Tuning a minibinder against a LuxR-type helix-turn-helix domain

The target is the LuxR-type helix-turn-helix domain of a Flavobacteriales protein, a fold generally associated with DNA binding. Its site combines helices rich in lysine, arginine and tyrosine with neighboring loops, and the binder, a 66-residue miniprotein, meets it with two helices. All structures and outcomes here are computed rather than measured, so every verdict on binding is a prediction from a modeled interface.

Target sequence: MGLIKDKENVIKQKNLERDKLKQKLNVAFDEVISLAKENDASFLIRFQEVYPKVCEKLLEVNPKLVNTELSLCAMIWLNFSSKNIAQYTHVQPKTVQTKKYRLRKKLDLPEGTNLYVWIKNL

Starting binder: SKLTEEERERLRELFSSIGEAEEDAFFLYIYVEEEGGADQEALNKITEIIKTAYRMMDAIDEILSQ

Computed backbone of the complex, before any changes:
């Protein structure tokens, strides 16, 4: 039947488009990770291009978040440990721990709420 | 009498160590939960460790804010 053949072609095209989108997202993710590890000045901008809703939702929670705080949130969203963040941004691990603690307070997280869980579920 | 700068620096180091322990406990929780069949009582205790770490950090922060 001609309708079955046409339907199969549409499904095949949709699957090809889905696979191409997945590859593009994987490349974009790898780029964002590389920019973070290099402490590149474009990291936050590129992160917002690839994952626009994360920073949008953070700013809905607290519109006073500045770019350095948003960059820290982005690295936390990417599941970087405090030691990784300290290494990539050239600060001491205790500085990252203090910044994460202050960020948790600035976001007014409920008592006992883990910052990584909260940010991932935005 | 106020804390010396050395005593304050040791508190900052302790604060940082507790933060690292909280973070390690969190990633351990995620690892154990993903394995499936995990002992729920163990997961509950890891959660209490994380909450206790935050309380300890609050106490140190209060001291250092004086």
């Amino acid at each position: 039947m001609g309708l079955i053949k046409d339907k199969e072609n549409v499904i095949k095209q949709k699957n090809l488009e889905r696979d191409k989108l997945k590859q593009k997202l994987n490349v974009a993710f790898d780029e964002v990770i590389s920019l973070a590890k290099e402490n590149d000045a474009s990291f936050l901008i590129r992160f917002q291009e690839v994952y626009p809703k994360v920073c949008e939702k953070l700013l809905e929670v607290n519109p006073k978040l500045v770019n350095t705080e948003l960059s820290l949130c982005a690295m936390i969203w990417l599941n970087f440990s405090s030691k990784n963040i300290a290494q990539y941004t050239h600060v001491q691990p205790k500085t990252v721990q203090t910044k994460k603690y202050r960020l948790r307070k600035k976001l007014d997280l409920p008592e006992g709420t883990n910052l990584y869980v909260w940010i991932k579920n935005l | 009498s106020k804390l010396t700068e050395e005593e304050r620096e040791r508190l900052r180091e302790l604060f940082s160590s507790i933060g690292e322990a909280e973070e390690d406990a969190f990633f351990l929780y995620i690892y154990v939960e993903e394995e499936g069949g995990a002992d729920q009582e163990a997961l509950n205790k890891i959660t209490e460790i994380i909450k206790t770490a935050y309380r300890m950090m609050d106490a140190i922060d209060e001291i250092l804010s004086q």

The binder's first helix runs past the target's Lys94, Gln97, Ser82 and Tyr116, while its second faces the target's Tyr101 and the loop around Gly112. Every substitution is in the binder, and each design is built on and compared with the running best, initially the starting binder.

Problem: How does Glu20→Gln/Phe26→Tyr compare with the start?

Solution: It is favored by the calculation. On the binder's first helix, Gln20 hydrogen-bonds to the target's Gln97, which the glutamate only rested against. Tyr26 keeps the phenylalanine's contacts with the target's Asn114, Tyr116 and Val117. The new hydrogen bond may help, but the two substitutions cannot be separated. Both enter the running best.

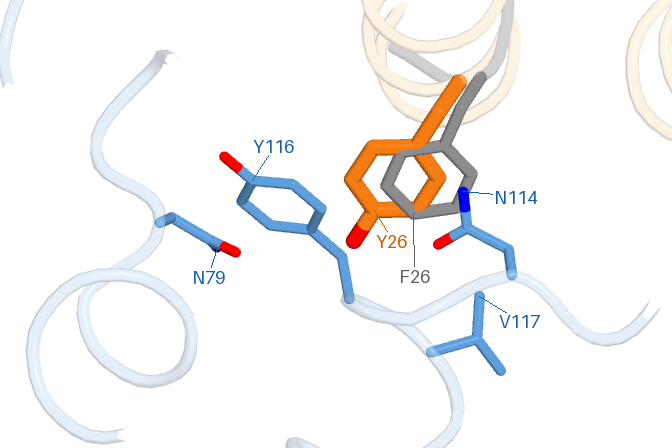
Phe26→Tyr beside the target's Asn114, Tyr116 and Val117, with the old side chain gray, the new one orange and target residues blue. In every panel, a dashed line is a polar contact in that particular model; a bond that most other predictions lack is treated as absent in the text.

Problem: What does Phe15→Tyr do on the first helix?

Solution: The calculation strongly disfavors it. Either ring lies against the target's Tyr101, but the surroundings change: the binder's Met57 leaves Tyr101, and its Glu13 loses a salt bridge to the target's Lys94. The binder's Asp58 also cedes the target's Lys105 to Asp61 and sits near the like-charged target Glu111. The added hydroxyl may unsettle this closely packed patch.

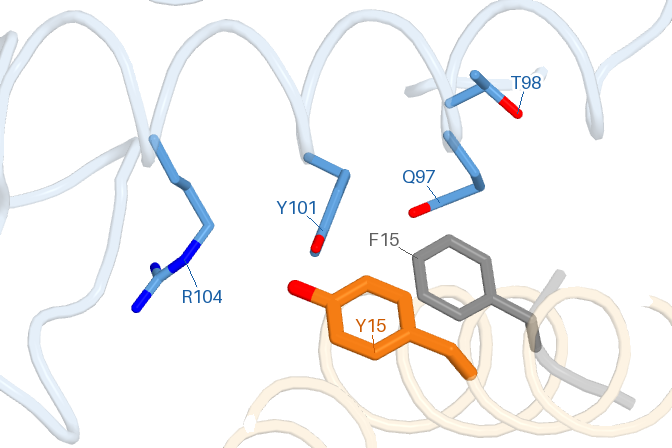
Phe15→Tyr with the target's Gln97, Thr98, Tyr101 and Arg104.

Problem: What follows from Tyr26→Phe/Asp61→Gly?

Solution: This design is predicted to be strongly deleterious, and the model cannot place it reliably. Glycine removes a second-helix side chain that hydrogen-bonded to the target's Tyr101, and it tends to destabilize helices. Since the starting binder docked with Phe26, Gly61 is the likelier cause, though it is not tested alone.

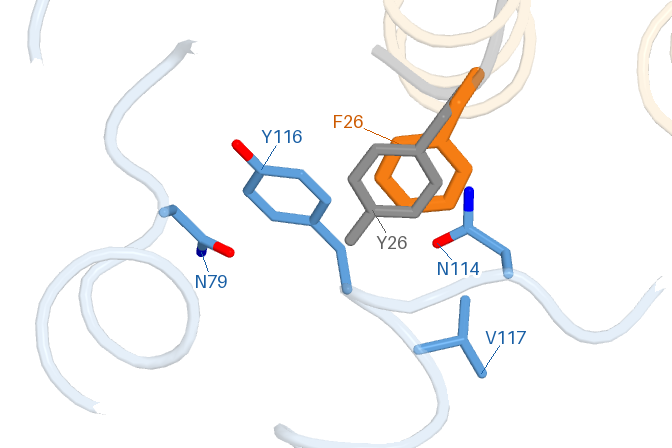
Tyr26→Phe near the target's Asn79, Asn114, Tyr116 and Val117.

Problem: How does the first helix respond to Glu22→Gln?

Solution: The calculation strongly favors this substitution. Glu22 hydrogen-bonded to the target's Asn114, whereas Gln22 merely grazes the target's Arg104. The gains appear elsewhere: the binder's Tyr26 leaves the target's Val117 and hydrogen-bonds to Arg104 and, through its backbone, to Asn114, while the binder's Phe15 reaches the target's Thr98. Releasing one contact seemingly lets the helix settle better. Gln22 is carried forward.

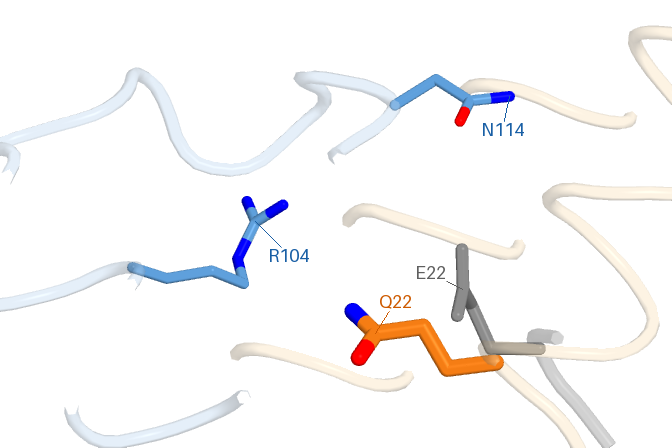
Glu22→Gln with the target's Arg104 and Asn114.

Problem: What about Glu13→Arg/Glu23→Asn, both on the first helix?

Solution: The pair is strongly disfavored, with no dependable docking. The binder's Glu13 paired with the target's Lys94, and its Glu23 paired with the target's Lys100 while hydrogen-bonding to Ser82 and Gln97. Arginine brings a like charge toward Lys94, and asparagine is shorter and neutral, so either could be responsible.

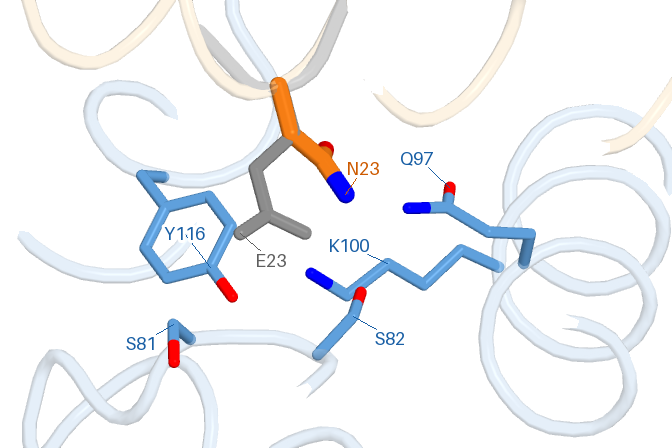
Glu23→Asn laid onto the earlier pose, with the target's Ser81, Ser82, Gln97, Lys100 and Tyr116.

Problem: How does Glu23→Leu/Asp58→Gln fare?

Solution: It is predicted to be highly deleterious, and its placement is uncertain. Leucine cannot reproduce the polar bonds of the binder's Glu23. On the second helix, glutamine cannot replace Asp58's salt bridge to the target's Lys105. The share of each is unknown.

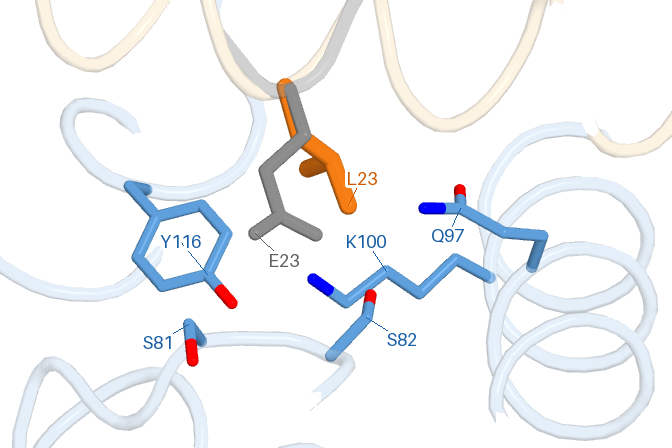
Glu23→Leu laid onto the earlier pose, near the target's Ser82, Gln97 and Lys100.

Problem: What is the effect of Ser16→Lys/Gln20→His?

Solution: The calculation disfavors it. Lys16 lies against the target's Lys94, as the serine did. His20 hydrogen-bonds to the target's Gln97, which Gln20 now only brushes, and the binder's Glu23 gains a bond to the target's Tyr116. Repulsion between the lysines might outweigh these additions.

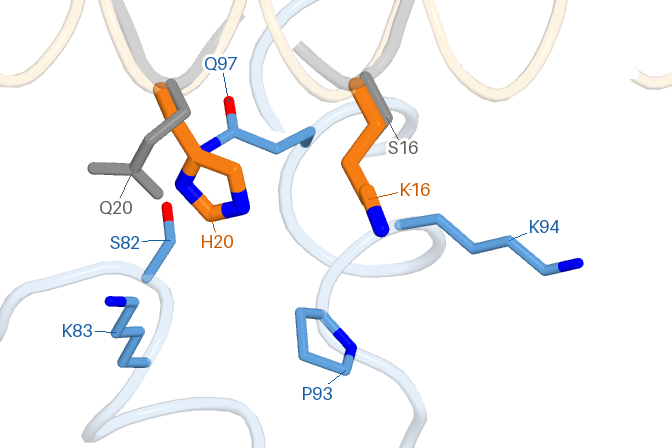
Ser16→Lys/Gln20→His with the target's Ser82, Lys83, Pro93, Lys94 and Gln97.

Problem: What happens with Arg12→Thr on the first helix?

Solution: It is strongly disfavored by the calculation. Neither residue holds a lasting contact with the target, so local contacts do not explain this. Elsewhere, the binder's Glu9, Phe15 and Tyr26 lose their respective links to the target's Lys94, Thr98 and Arg104, while Gln22 takes up the target's Asn114. Threonine, branched near the backbone, suits helices poorly and may disturb this one.

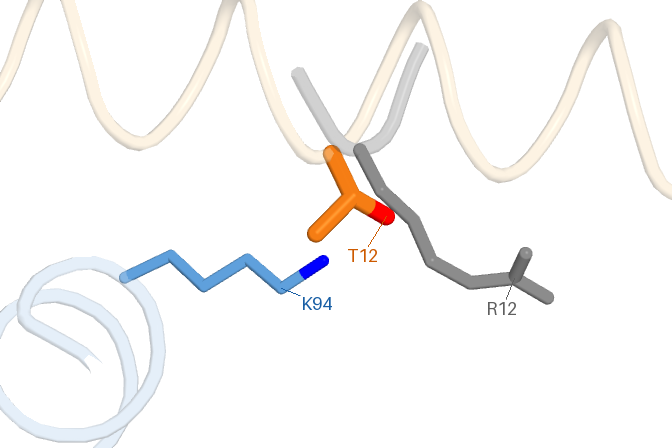
Arg12→Thr and the target's Lys94.

Problem: Where does Gln20→Met/Phe27→Tyr lead?

Solution: The prediction is strongly deleterious. Met20 spreads across the target's Ser82, Lys83 and Gln97, but Tyr27 only skims the target's Ser81 and Tyr116, where phenylalanine sat snugly. The binder's Tyr26 also loses its hydrogen bonds to the target's Arg104 and Asn114. A looser fit along the first helix is a plausible cause.

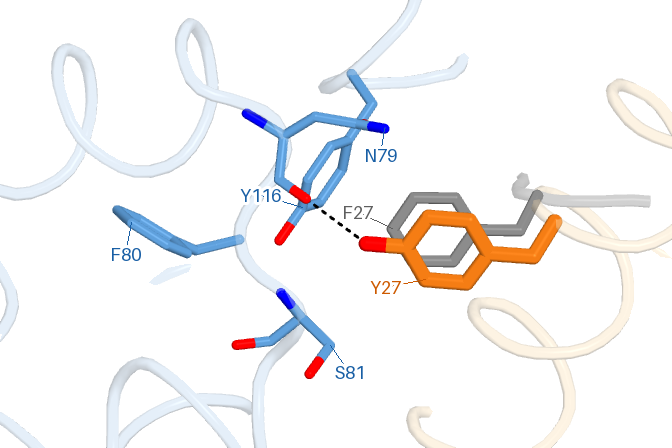
Phe27→Tyr with the target's Asn79, Phe80, Ser81 and Tyr116.

Problem: What does the calculation make of Phe15→Tyr/Glu23→Arg?

Solution: It strongly disfavors the pair and finds no trustworthy binding arrangement. Arg23 would put a positive charge where the glutamate paired with the target's Lys100. Tyr15 was already costly alone, however, so the charge reversal cannot take all the blame.

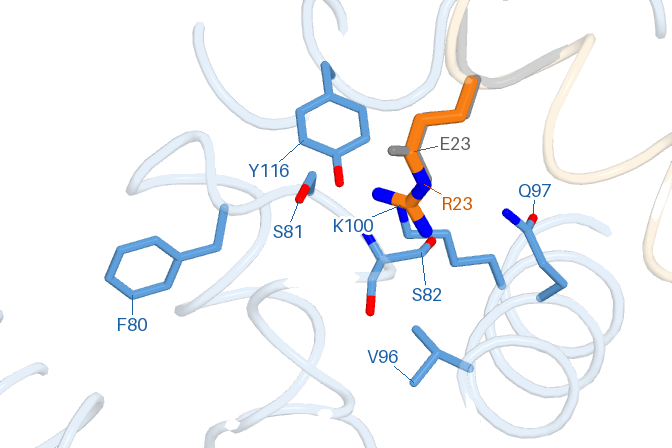
Glu23→Arg laid onto the earlier pose, among target residues including Ser82, Gln97, Lys100 and Tyr116.

Problem: How does Phe15→Tyr/Tyr29→His compare?

Solution: It is predicted to be strongly deleterious. The binder shifts position, Tyr15 keeps the target's Tyr101 but loses Thr98, and His29 gives up the tyrosine's faint contact with the target's Asn114 and Val117. The hydrogen bonds from the binder's Tyr26 disappear too. This fits a preference for phenylalanine at 15, although His29 may contribute.

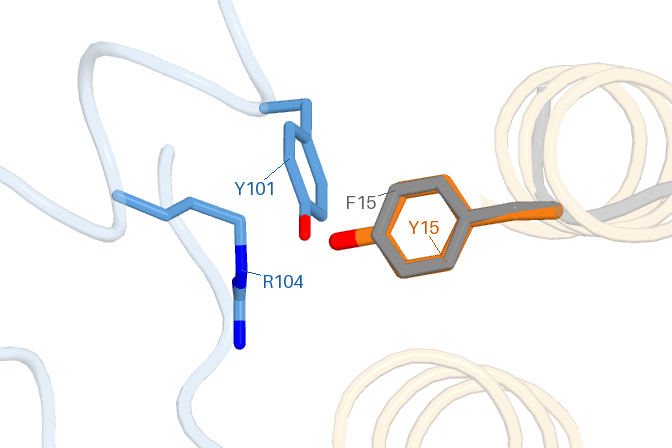
Phe15→Tyr with the target's Tyr101 and Arg104, the old binder laid onto the new pose.

Problem: What does Tyr26→Trp change?

Solution: This design is disfavored by the calculation. Trp26 still contacts the target's Asn114, Leu115 and Tyr116, but leans on Arg104 without hydrogen-bonding to it. The binder's Glu13 and Thr47 also lose the target's Lys94 and Gly112, respectively. Extra ring surface appears to be a poor trade for the polar bond.

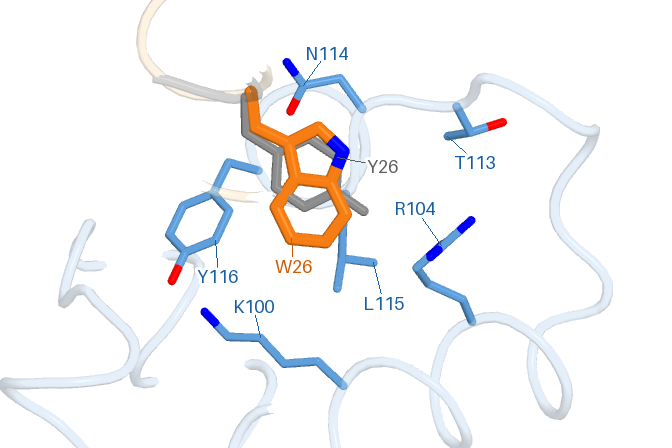
Tyr26→Trp with the target's Arg104, Asn114, Leu115 and Tyr116.

Problem: What comes of Gln20→Leu/Phe27→Leu?

Solution: The calculation strongly disfavors it. Leu20 rests on the target's Gln97, while Leu27 keeps the target's Tyr116 but misses Ser81. The smaller side chain may underfill the space at 27, or a nonpolar residue may suit 20 poorly.

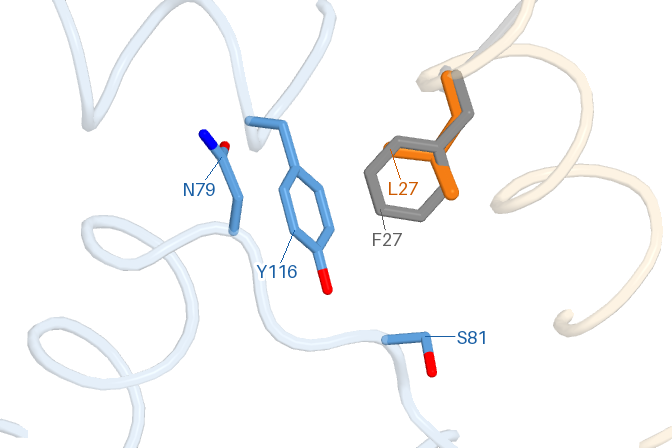
Phe27→Leu with the target's Asn79, Ser81 and Tyr116.

Problem: How does the interface take Tyr26→Glu/Asp58→Lys?

Solution: The pair is predicted to be beneficial. Glu26 forms a salt bridge with the target's Arg104, hydrogen-bonds to the backbone of Leu115 and keeps its own backbone bond to Asn114. The binder's Glu23 adds a bond to the target's Tyr116. Lys58 stays against the target's Tyr101 but loses the aspartate's hydrogen bond there and its salt bridge to Lys105. The contacts suggest that Glu26 drives the gain, though neither substitution is isolated. Both join the running best.

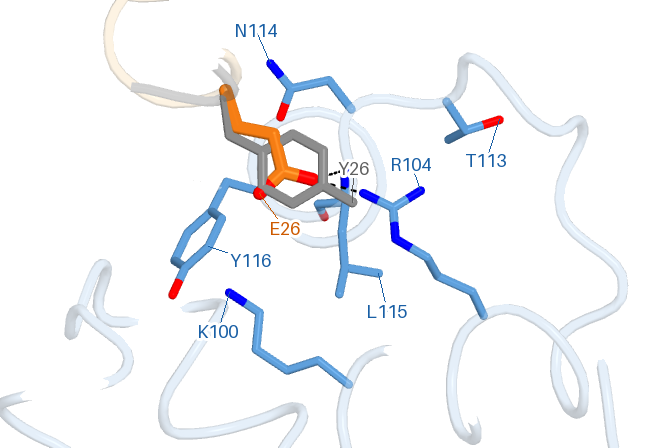
Tyr26→Glu with the target's Arg104, Asn114, Leu115 and Tyr116.

Problem: What is the outcome of Glu23→Arg/Tyr54→Phe?

Solution: It is strongly disfavored, and again the model cannot settle on a placement. Arginine reverses the charge facing the target's Lys100. Phe54 removes only a hydroxyl from a second-helix ring that lay against the target's Tyr101, Arg104 and Glu111, making Arg23 the stronger suspect.

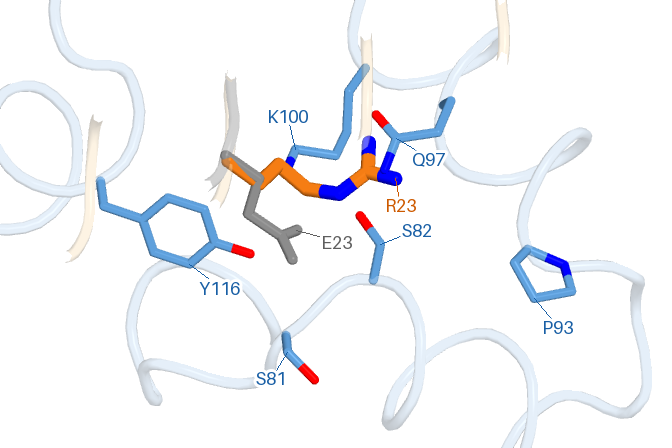
Glu23→Arg laid onto the earlier pose, with the target's Ser81, Ser82, Lys100 and Tyr116.

Problem: What does Lys51→Arg do on the second helix?

Solution: It is predicted to be neutral. Both long, positive side chains lie against the target's Glu111 and Gly112, which probably makes them interchangeable here. The running best keeps Lys51.

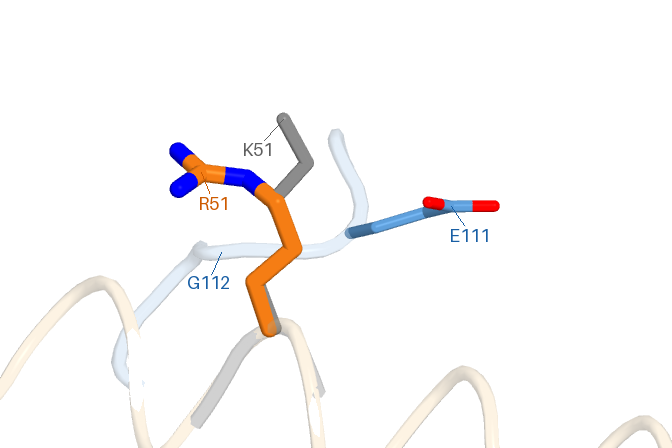
Lys51→Arg with the target's Glu111 and Gly112.

The best design overall carries Glu20→Gln/Glu22→Gln/Phe26→Glu/Asp58→Lys. The calculation strongly favors it over the start and models its interface with confidence.

Final binder: SKLTEEERERLRELFSSIGQAQEDAEFLYIYVEEEGGADQEALNKITEIIKTAYRMMKAIDEILSQ

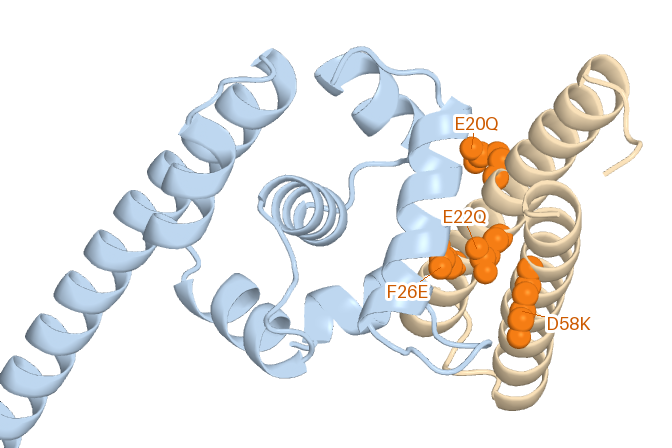
The final complex, with the target pale blue, the binder pale orange and side chains that differ from the start as orange spheres.

The predictions favor a first helix that offers acidic side chains to the target's positive charges: Glu9 and Glu13 to Lys94, Glu23 to Lys100, and Glu26 to Arg104. Glu23 also bonds to the target's Ser82 and Tyr116, and every design replacing it loses a reliable placement, although each carries a second substitution. Neutral glutamine is preferred to glutamate at binder position 22, and the phenylalanines at 15 and 27 supply close packing near the target's Tyr101 and Tyr116.

On the second helix, the favored design surrounds the target's Tyr101 with Tyr54, Met57, Lys58 and Asp61, pairs Arg55 with the target's Glu111, and accepts lysine or arginine at 51. The predictions argue against tyrosine at 15, tryptophan at 26 and threonine at 12. Less certainly, because the evidence comes from paired substitutions, they discourage glycine at 61, replacing Phe27, and placing positive charges opposite the target's Lys94 or Lys100.